Binding a Polar Edge and a Greasy Patch: A Minibinder Against a KTSC Domain

The target is a KTSC domain-containing protein from an uncultured Acetatifactor species, and the binder is a 65-residue minibinder. The site poses a mixed chemical problem. Its strands and loops offer hydrophobic and aromatic surface, but also acidic side chains and exposed backbone polar groups. A binder must cover the first without stranding the second, and without bringing negative charge up to the acids.

Target sequence: MQESESTQEKEDGTIRHISFYSGIIQTMGYDPQYALLEIRLVGDGKVRQYSDVPEETWYHLRESYHPDTYYRRHICGCYKEYVVLEGSA

Starting binder sequence: SMRRRSYKRQIKALLELSKKKSDTAESLRRFRSKHNAAKNALNSGASDAEVERLISEFRSVVEAA

Backbone model:
């Protein structure tokens, strides 16, 4: 499906998330332009942003048969983490 | 089309500069906001004046950081 080039980029600067039904991950998203990975954990009012994450790591997480284990082993403590507050928007 | 290619190059240059300056989640969101607005306007066929204004806005936030 071809998407309109102008309507897919969010102009408020937020990263689009997908629902991801792992035991601890609620939603996640990735921006390949800035190599930013965002993870929202179940029951967390915060989004965790990881910098300098290679695009292949994003695909490995999405394809993982055990994404919670992958997150704990390959993302936590491996990339600089920033907390982004879940805004009202 | 030559002007449009110039706009693409300017936006890409600002993107690369912003990566060098990104050091907080807040600054990255601000950069992404202005980058996306300029890119969307260019890709949707907005006027030269509108695209130029949005590029100027992106440049301003990157250079102020």
């Amino acid at each position: 499906m071809q998407e309109s080039e102008s309507t897919q980029e969010k102009e408020d600067g937020t990263i689009r998330h997908i629902s991801f039904y792992s035991g601890i991950i609620q939603t996640m998203g990735y921006d390949p332009q800035y190599a930013l990975l965002e993870i929202r954990l179940v029951g967390d009012g915060k989004v965790r942003q990881y910098s300098d994450v290679p695009e292949e790591t994003w695909y490995h997480l999405r394809e993982s048969y055990h994404p919670d284990t992958y997150y704990r082993r390959h993302i936590c403590g491996c990339y600089k983490e920033y907390v982004v507050l879940e805004g009202s928007a | 089309s030559m002007r449009r290619r110039s706009y693409k190059r300017q936006i890409k240059a600002l993107l690369e500069l912003s990566k060098k300056k990104s050091d907080t989640a807040e600054s990255l969101r601000r950069f992404r906001s202005k980058h996306n607005a300029a890119k969307n306007a260019l890709n949707s066929g907005a006027s030269d004046a509108e695209v130029e204004r949005l590029i100027s806005e992106f440049r301003s936030v990157v250079e102020a950081a």

In the starting model, the binder's helix 1 met target residues Q33 and Y34, while its helix 2 ran past Y34, L36, D31 and the loop from E9 to T14. Every structure here is a model, and whether each edit helped or hurt binding was computed, never tested by experiment. Each mutant was compared with the baseline, the best design so far.

1. The first mutant joined two edits in helix 2, S33D + A37L. With both present, the binder's predicted hold on the target loosened greatly, and the baseline stood. In the baseline, the S33 side chain hydrogen-bonded to the backbone of target E11, and A37 packed against E11. The mutant had no dependable modelled pose, so its new contacts cannot be read. An acid at 33 probably sat poorly near acidic E11, but the pair does not show which edit did the harm.

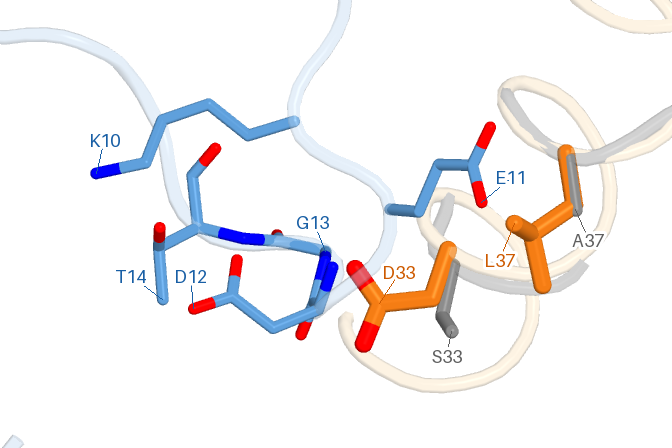
S33D + A37L laid onto the earlier design's pose, with the old side chains in gray, the new ones in orange and target residues K10, E11, D12, G13 and T14 in blue. Only one of the repeated predictions is pictured each time, with dashes for its possible hydrogen bonds; the text follows the consensus of the predictions, so the two can differ.

2. The next mutant carried L15K, in helix 1. The predicted outcome for engagement of the target was an improvement, and K15 was carried forward. L15 had packed on target Q33 and Y34, and K15 kept both contacts, although the neighboring K19 lost its hydrogen bond to the backbone of Q33. Lysine has a long aliphatic chain ending in a charge, so it could plausibly cover Y34 while suiting polar surroundings better than leucine.

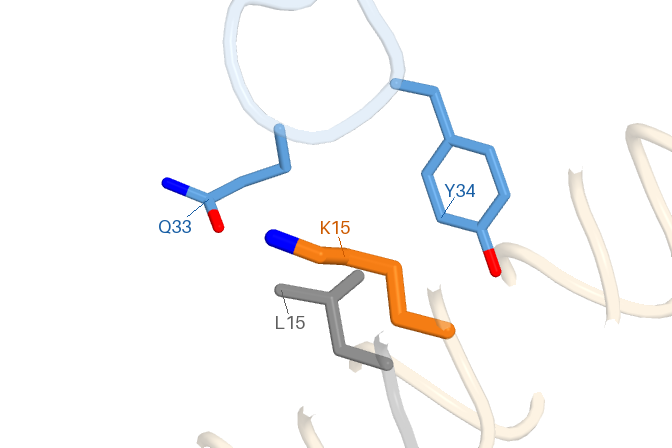
L15K beside target residues Q33 and Y34.

3. N36H changed a residue in the middle of helix 2. Computationally, the binder carrying it bound far less favorably than the baseline, which was kept. N36 had packed on target E9 and hydrogen-bonded through its side chain to the backbone of K10. H36 made only slight contact with K10 and D31. Nearby, A37 lost its packing on E11 and N40 its contacts with Q8 and E9, while R29 gained packing on T14. The bulkier ring probably could not replace the compact amide here.

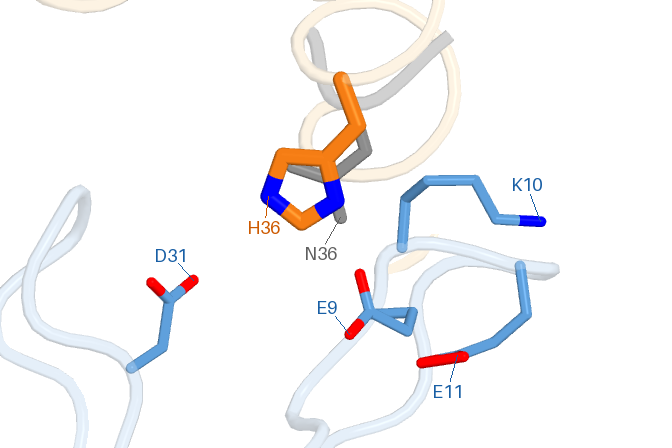
N36H beside target residues E9, K10, E11 and D31.

4. A37E placed an acid one position further along helix 2. With this edit made, predicted recognition of the target deteriorated sharply, and the baseline was unchanged. A37 had packed its small side chain on E11; E37 instead put a second negative charge close to that residue. N40 also lost its contacts with Q8, E9 and E11. Repulsion between like charges is the likely reason.

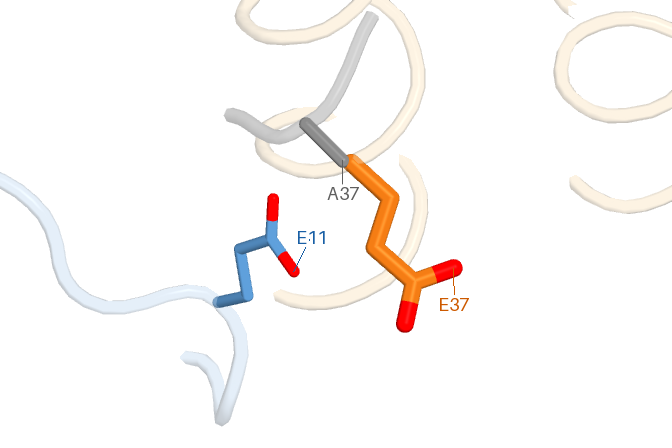
A37E beside target residue E11.

5. A25L + L28M altered two residues near the start of helix 2. Carrying both, the binder was predicted to attach to the target far less firmly, so neither was kept. A25 had packed on target V84, and L28 on Y34 and L36. No trustworthy pose emerged for the mutant. The larger leucine at 25 may have crowded its site, but the two edits cannot be separated.

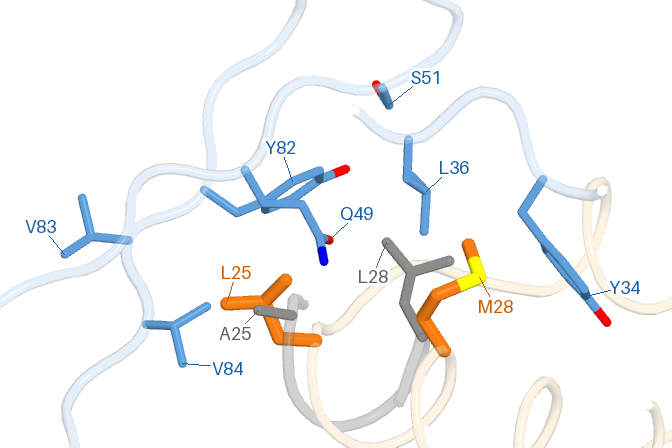
A25L + L28M beside target residues Y34, L36, Q49, S51, Y82, V83 and V84.

6. R32G removed an entire side chain from helix 2. When it was introduced, the modelled complex with the target became much weaker, and R32 stayed. That arginine had formed a salt bridge with target D31, hydrogen-bonded to the backbone of G13, and packed on G13, I15, Y34 and L36. Glycine has no side chain with which to do any of this, which probably accounts for the loss, though the mutant's own pose was unreliable.

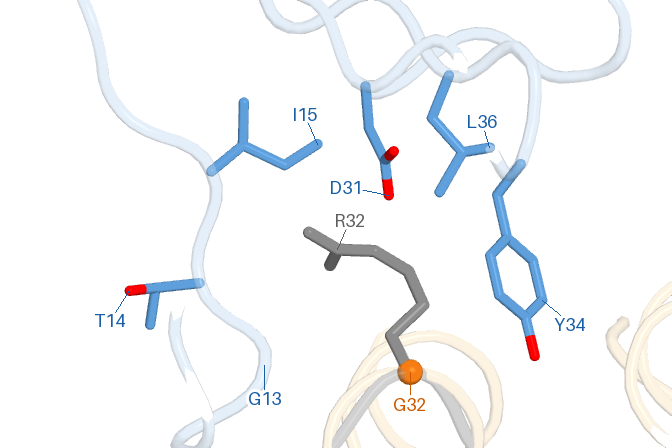
R32G laid onto the earlier design's pose, beside target residues G13, T14, I15, D31, Y34 and L36.

7. S33N tested a neutral amide at position 33. With it present, the binder's predicted hold on the target loosened, and the baseline remained. S33 had hydrogen-bonded to the backbone of E11 and packed on D12; N33 only grazed D12 and G13. K19 gained a salt bridge with D52, but N36 lost its bond to the K10 backbone, and A37 and N40 lost packing. The larger amide may have fitted less well than serine.

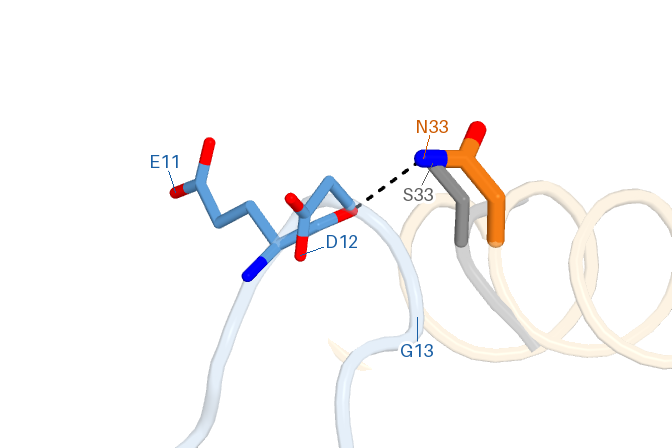
S33N beside target residues E11, D12 and G13.

8. S18Y + F31L changed one residue in each of the first two helices. The predicted outcome for engagement of the target was a heavy loss, and both edits were dropped. S18 had hydrogen-bonded to Y34, and F31 had packed on the same tyrosine. The mutant yielded no pose firm enough to interpret. Tyrosine is much bulkier than serine, and leucine lacks phenylalanine's aromatic ring; either change could have disturbed the contact with Y34.

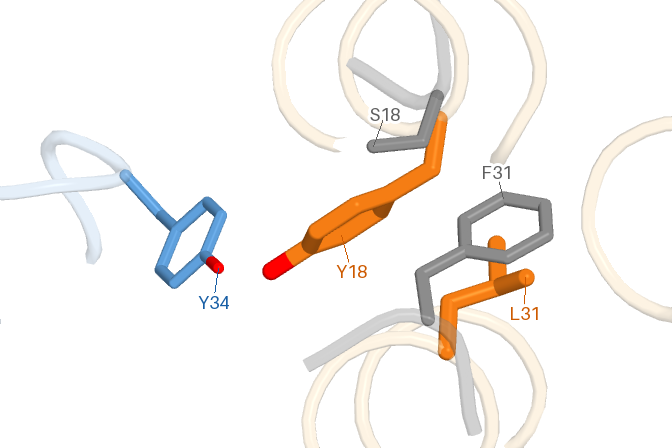
S18Y + F31L beside target residue Y34.

9. K19H exchanged a lysine in helix 1 for histidine. Computationally, the binder carrying it bound favorably compared with the baseline, and H19 joined K15 in the design. K19 had packed on Y34. H19 kept that packing, added contact with D52, and hydrogen-bonded through its side chain to the Y34 backbone. K15 gained a bond to the Q33 backbone, and the backbone of S22 gained bonds to K80 and Y82. Bonds from R29 and S33 to the D12 and E11 backbones disappeared. Histidine's aromatic, polar ring plausibly suits a site that offers both a tyrosine and a backbone polar group.

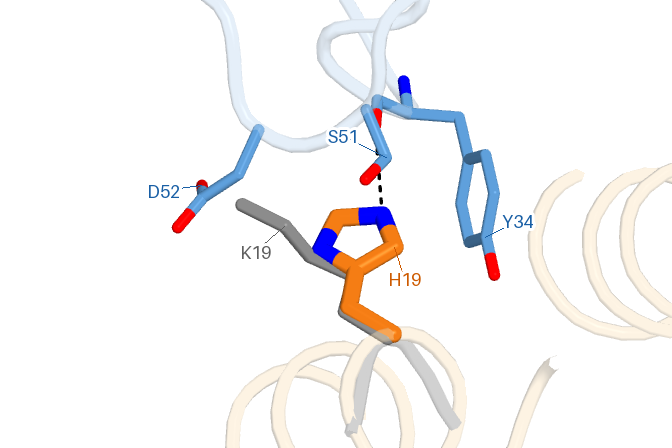
K19H, with the old binder laid onto the new pose, beside target residues Y34, S51 and D52.

10. E26R reversed a charge in helix 2. With this edit made, predicted recognition of the target deteriorated sharply, and E26 was retained. E26 had made no steady contact with the target, and R26 only brushed A89. These contacts do not explain so large an effect.

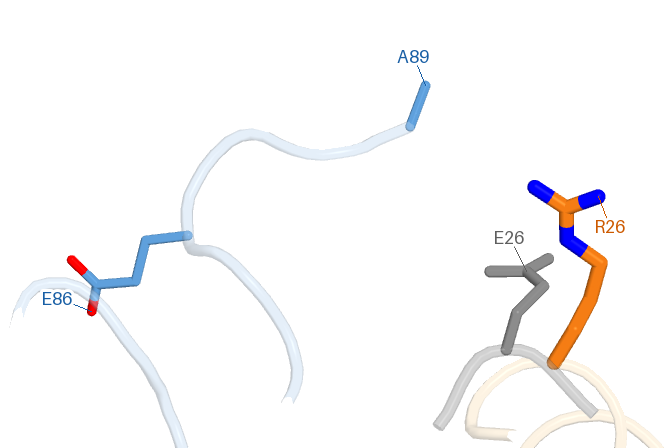
E26R beside target residues E86 and A89.

11. D23H + L28N paired a loop edit with one in helix 2. Carrying both, the binder was predicted to attach to the target far less firmly, and the baseline held. D23 had touched K80 and Y82 only lightly, whereas L28 had packed on Y34, L36, Q49, S51 and Y82. The mutant's pose was too uncertain to read. Replacing leucine with a polar amide in largely hydrophobic surroundings is a likely cause, although D23H was not tested alone.

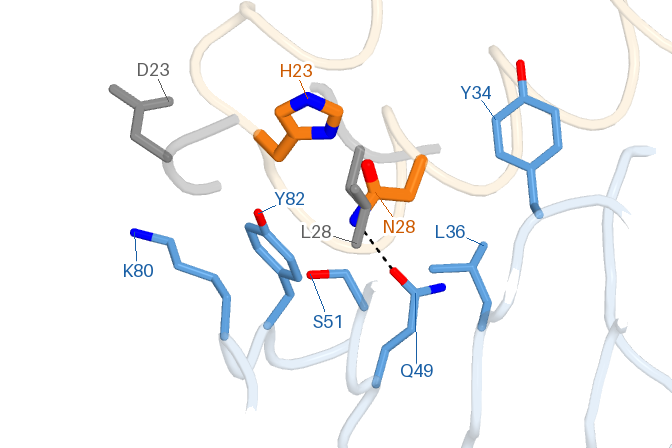
D23H + L28N beside target residues Y34, L36, Q49, S51, K80 and Y82.

12. N40Y put an aromatic residue further along helix 2. When it was introduced, the modelled complex with the target became weaker, and N40 was kept. N40 had hydrogen-bonded to target Q33, whereas Y40 made no steady contact. The loss of that polar partner, in exchange for a bulky ring with nothing to rest on, probably explains the result.

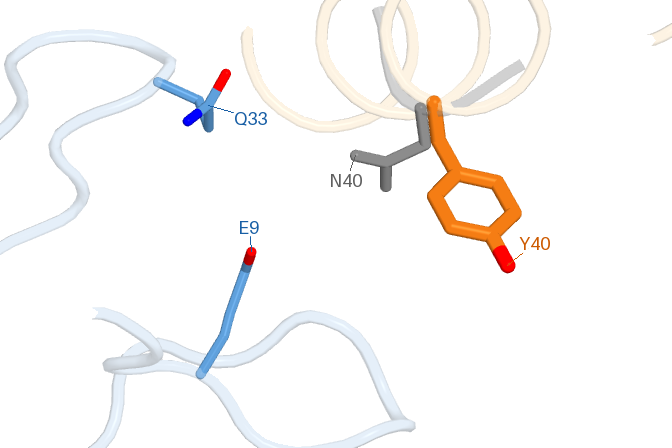
N40Y beside target residues E9 and Q33.

13. L28P returned to position 28 with a single edit. With it present, the binder's predicted hold on the target loosened greatly, and L28 stayed. The leucine had packed on Y34, L36, Q49, S51 and Y82, and no reliable pose was found for the mutant. Proline is poorly tolerated within helices, so it probably disturbed helix 2 as well as removing the leucine side chain.

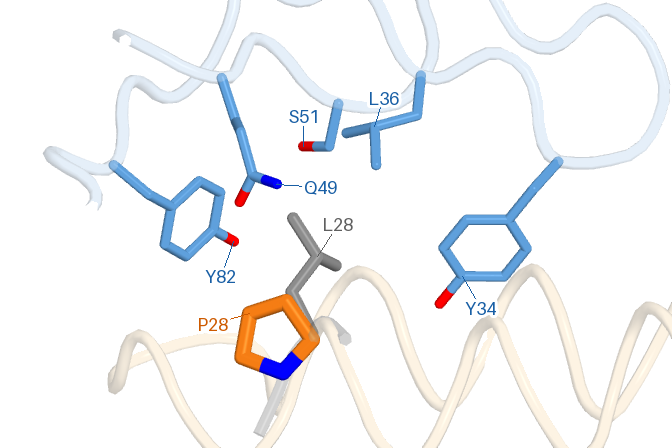
L28P laid onto the earlier design's pose, beside target residues Y34, L36, Q49, S51 and Y82.

14. R32L replaced the arginine with a hydrophobic residue. The predicted outcome for engagement of the target was a severe loss, and the baseline stood. R32 had bridged to D31, bonded to the G13 backbone and packed on G13, I15 and Y34. The mutant's pose could not be trusted, but leucine can supply only packing, with neither charge nor hydrogen bonds.

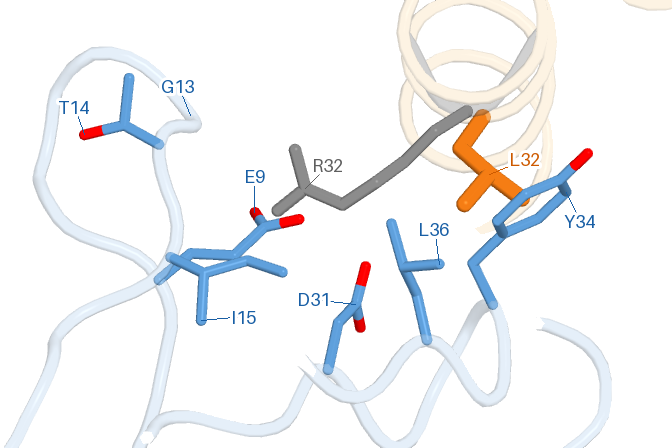
R32L laid onto the earlier design's pose, beside target residues E9, G13, T14, I15, D31, Y34 and L36.

15. R32Y placed an aromatic residue at the same position. Computationally, the binder carrying it bound far less favorably than the baseline, and R32 was retained. The same contacts with D31, G13, I15 and Y34 were at stake, and again no dependable pose resulted. Tyrosine can pack and hydrogen-bond, but it lacks the positive charge that D31 appears to favor.

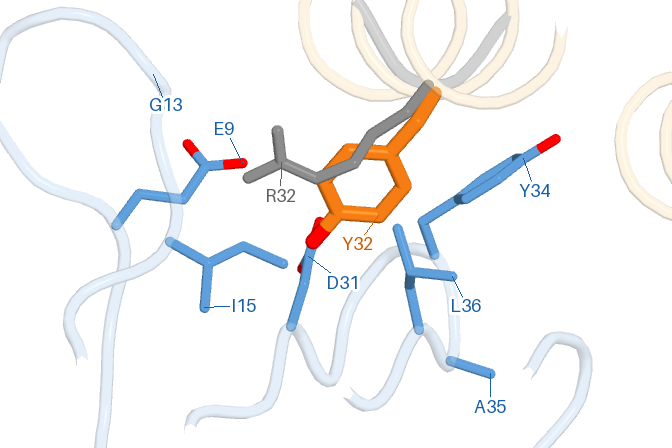
R32Y laid onto the earlier design's pose, beside target residues E9, G13, I15, D31, Y34, A35 and L36.

16. S22A + D23E altered two neighbors in the loop between helices 1 and 2. With both made, predicted recognition of the target improved, and both were carried forward. A22 kept the backbone hydrogen bonds to K80 and Y82 and the packing on Y82 that S22 had made. E23, like D23, made only slight contact, now with Y82 alone. Because the bonds at 22 came from the backbone, losing the serine hydroxyl probably cost little. The contacts do not explain the gain, nor which edit produced it.

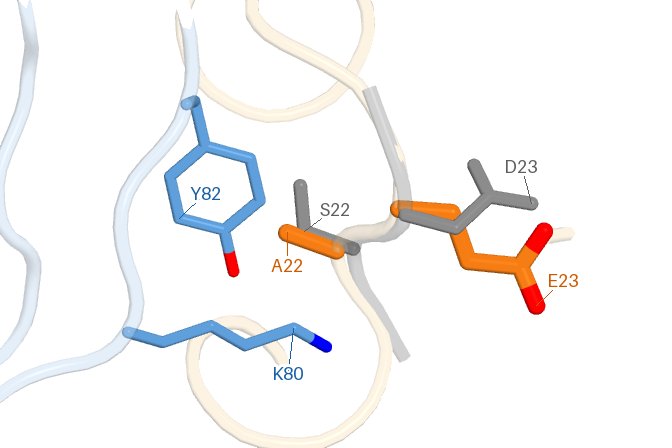
S22A + D23E beside target residues K80 and Y82.

The overall best design was therefore the last mutant, carrying L15K, K19H, S22A and D23E. It was predicted to bind far better than the starting design.

Final binder sequence: SMRRRSYKRQIKALKELSHKKAETAESLRRFRSKHNAAKNALNSGASDAEVERLISEFRSVVEAA

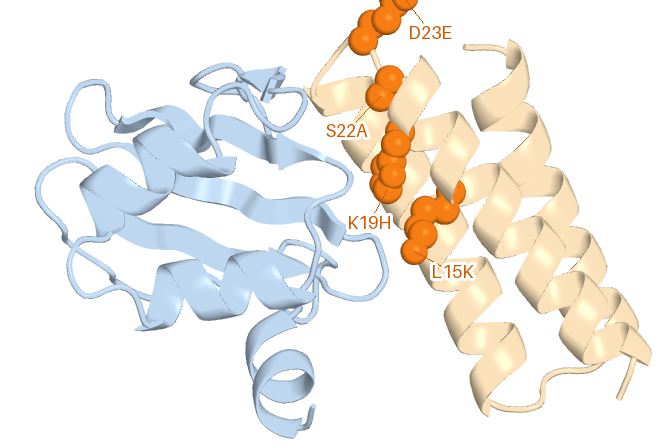
The whole final complex, with the target in pale blue, the binder in pale orange and the side chains that differ from the start as orange spheres.

What this target wants, so far as the predictions show, is a binder that joins a hydrophobic center to well-placed polar groups. They favor arginine at 32, where glycine, leucine and tyrosine all failed: charge for D31, a hydrogen bond for the G13 backbone and packing on I15 and Y34 belong together. They favor leucine at 28, against Y34, L36 and Y82; proline failed there alone, while methionine and asparagine failed only in company with other edits. In helix 1, lysine at 15 and histidine at 19 are favored for covering Y34 while bonding to the Q33 and Y34 backbones. At 22, a small residue that leaves its backbone free to meet K80 and Y82 is enough. Asparagine is preferred at 36 and 40, where the final model has it bonding to D31 and Q33. Small residues at 18, 25 and 33 look safest, though larger ones at 18 and 25 were tried only in pairs. The predictions advise against adding an acid near E11, as A37E showed, and against reversing the charge at 26, for reasons the contacts leave open.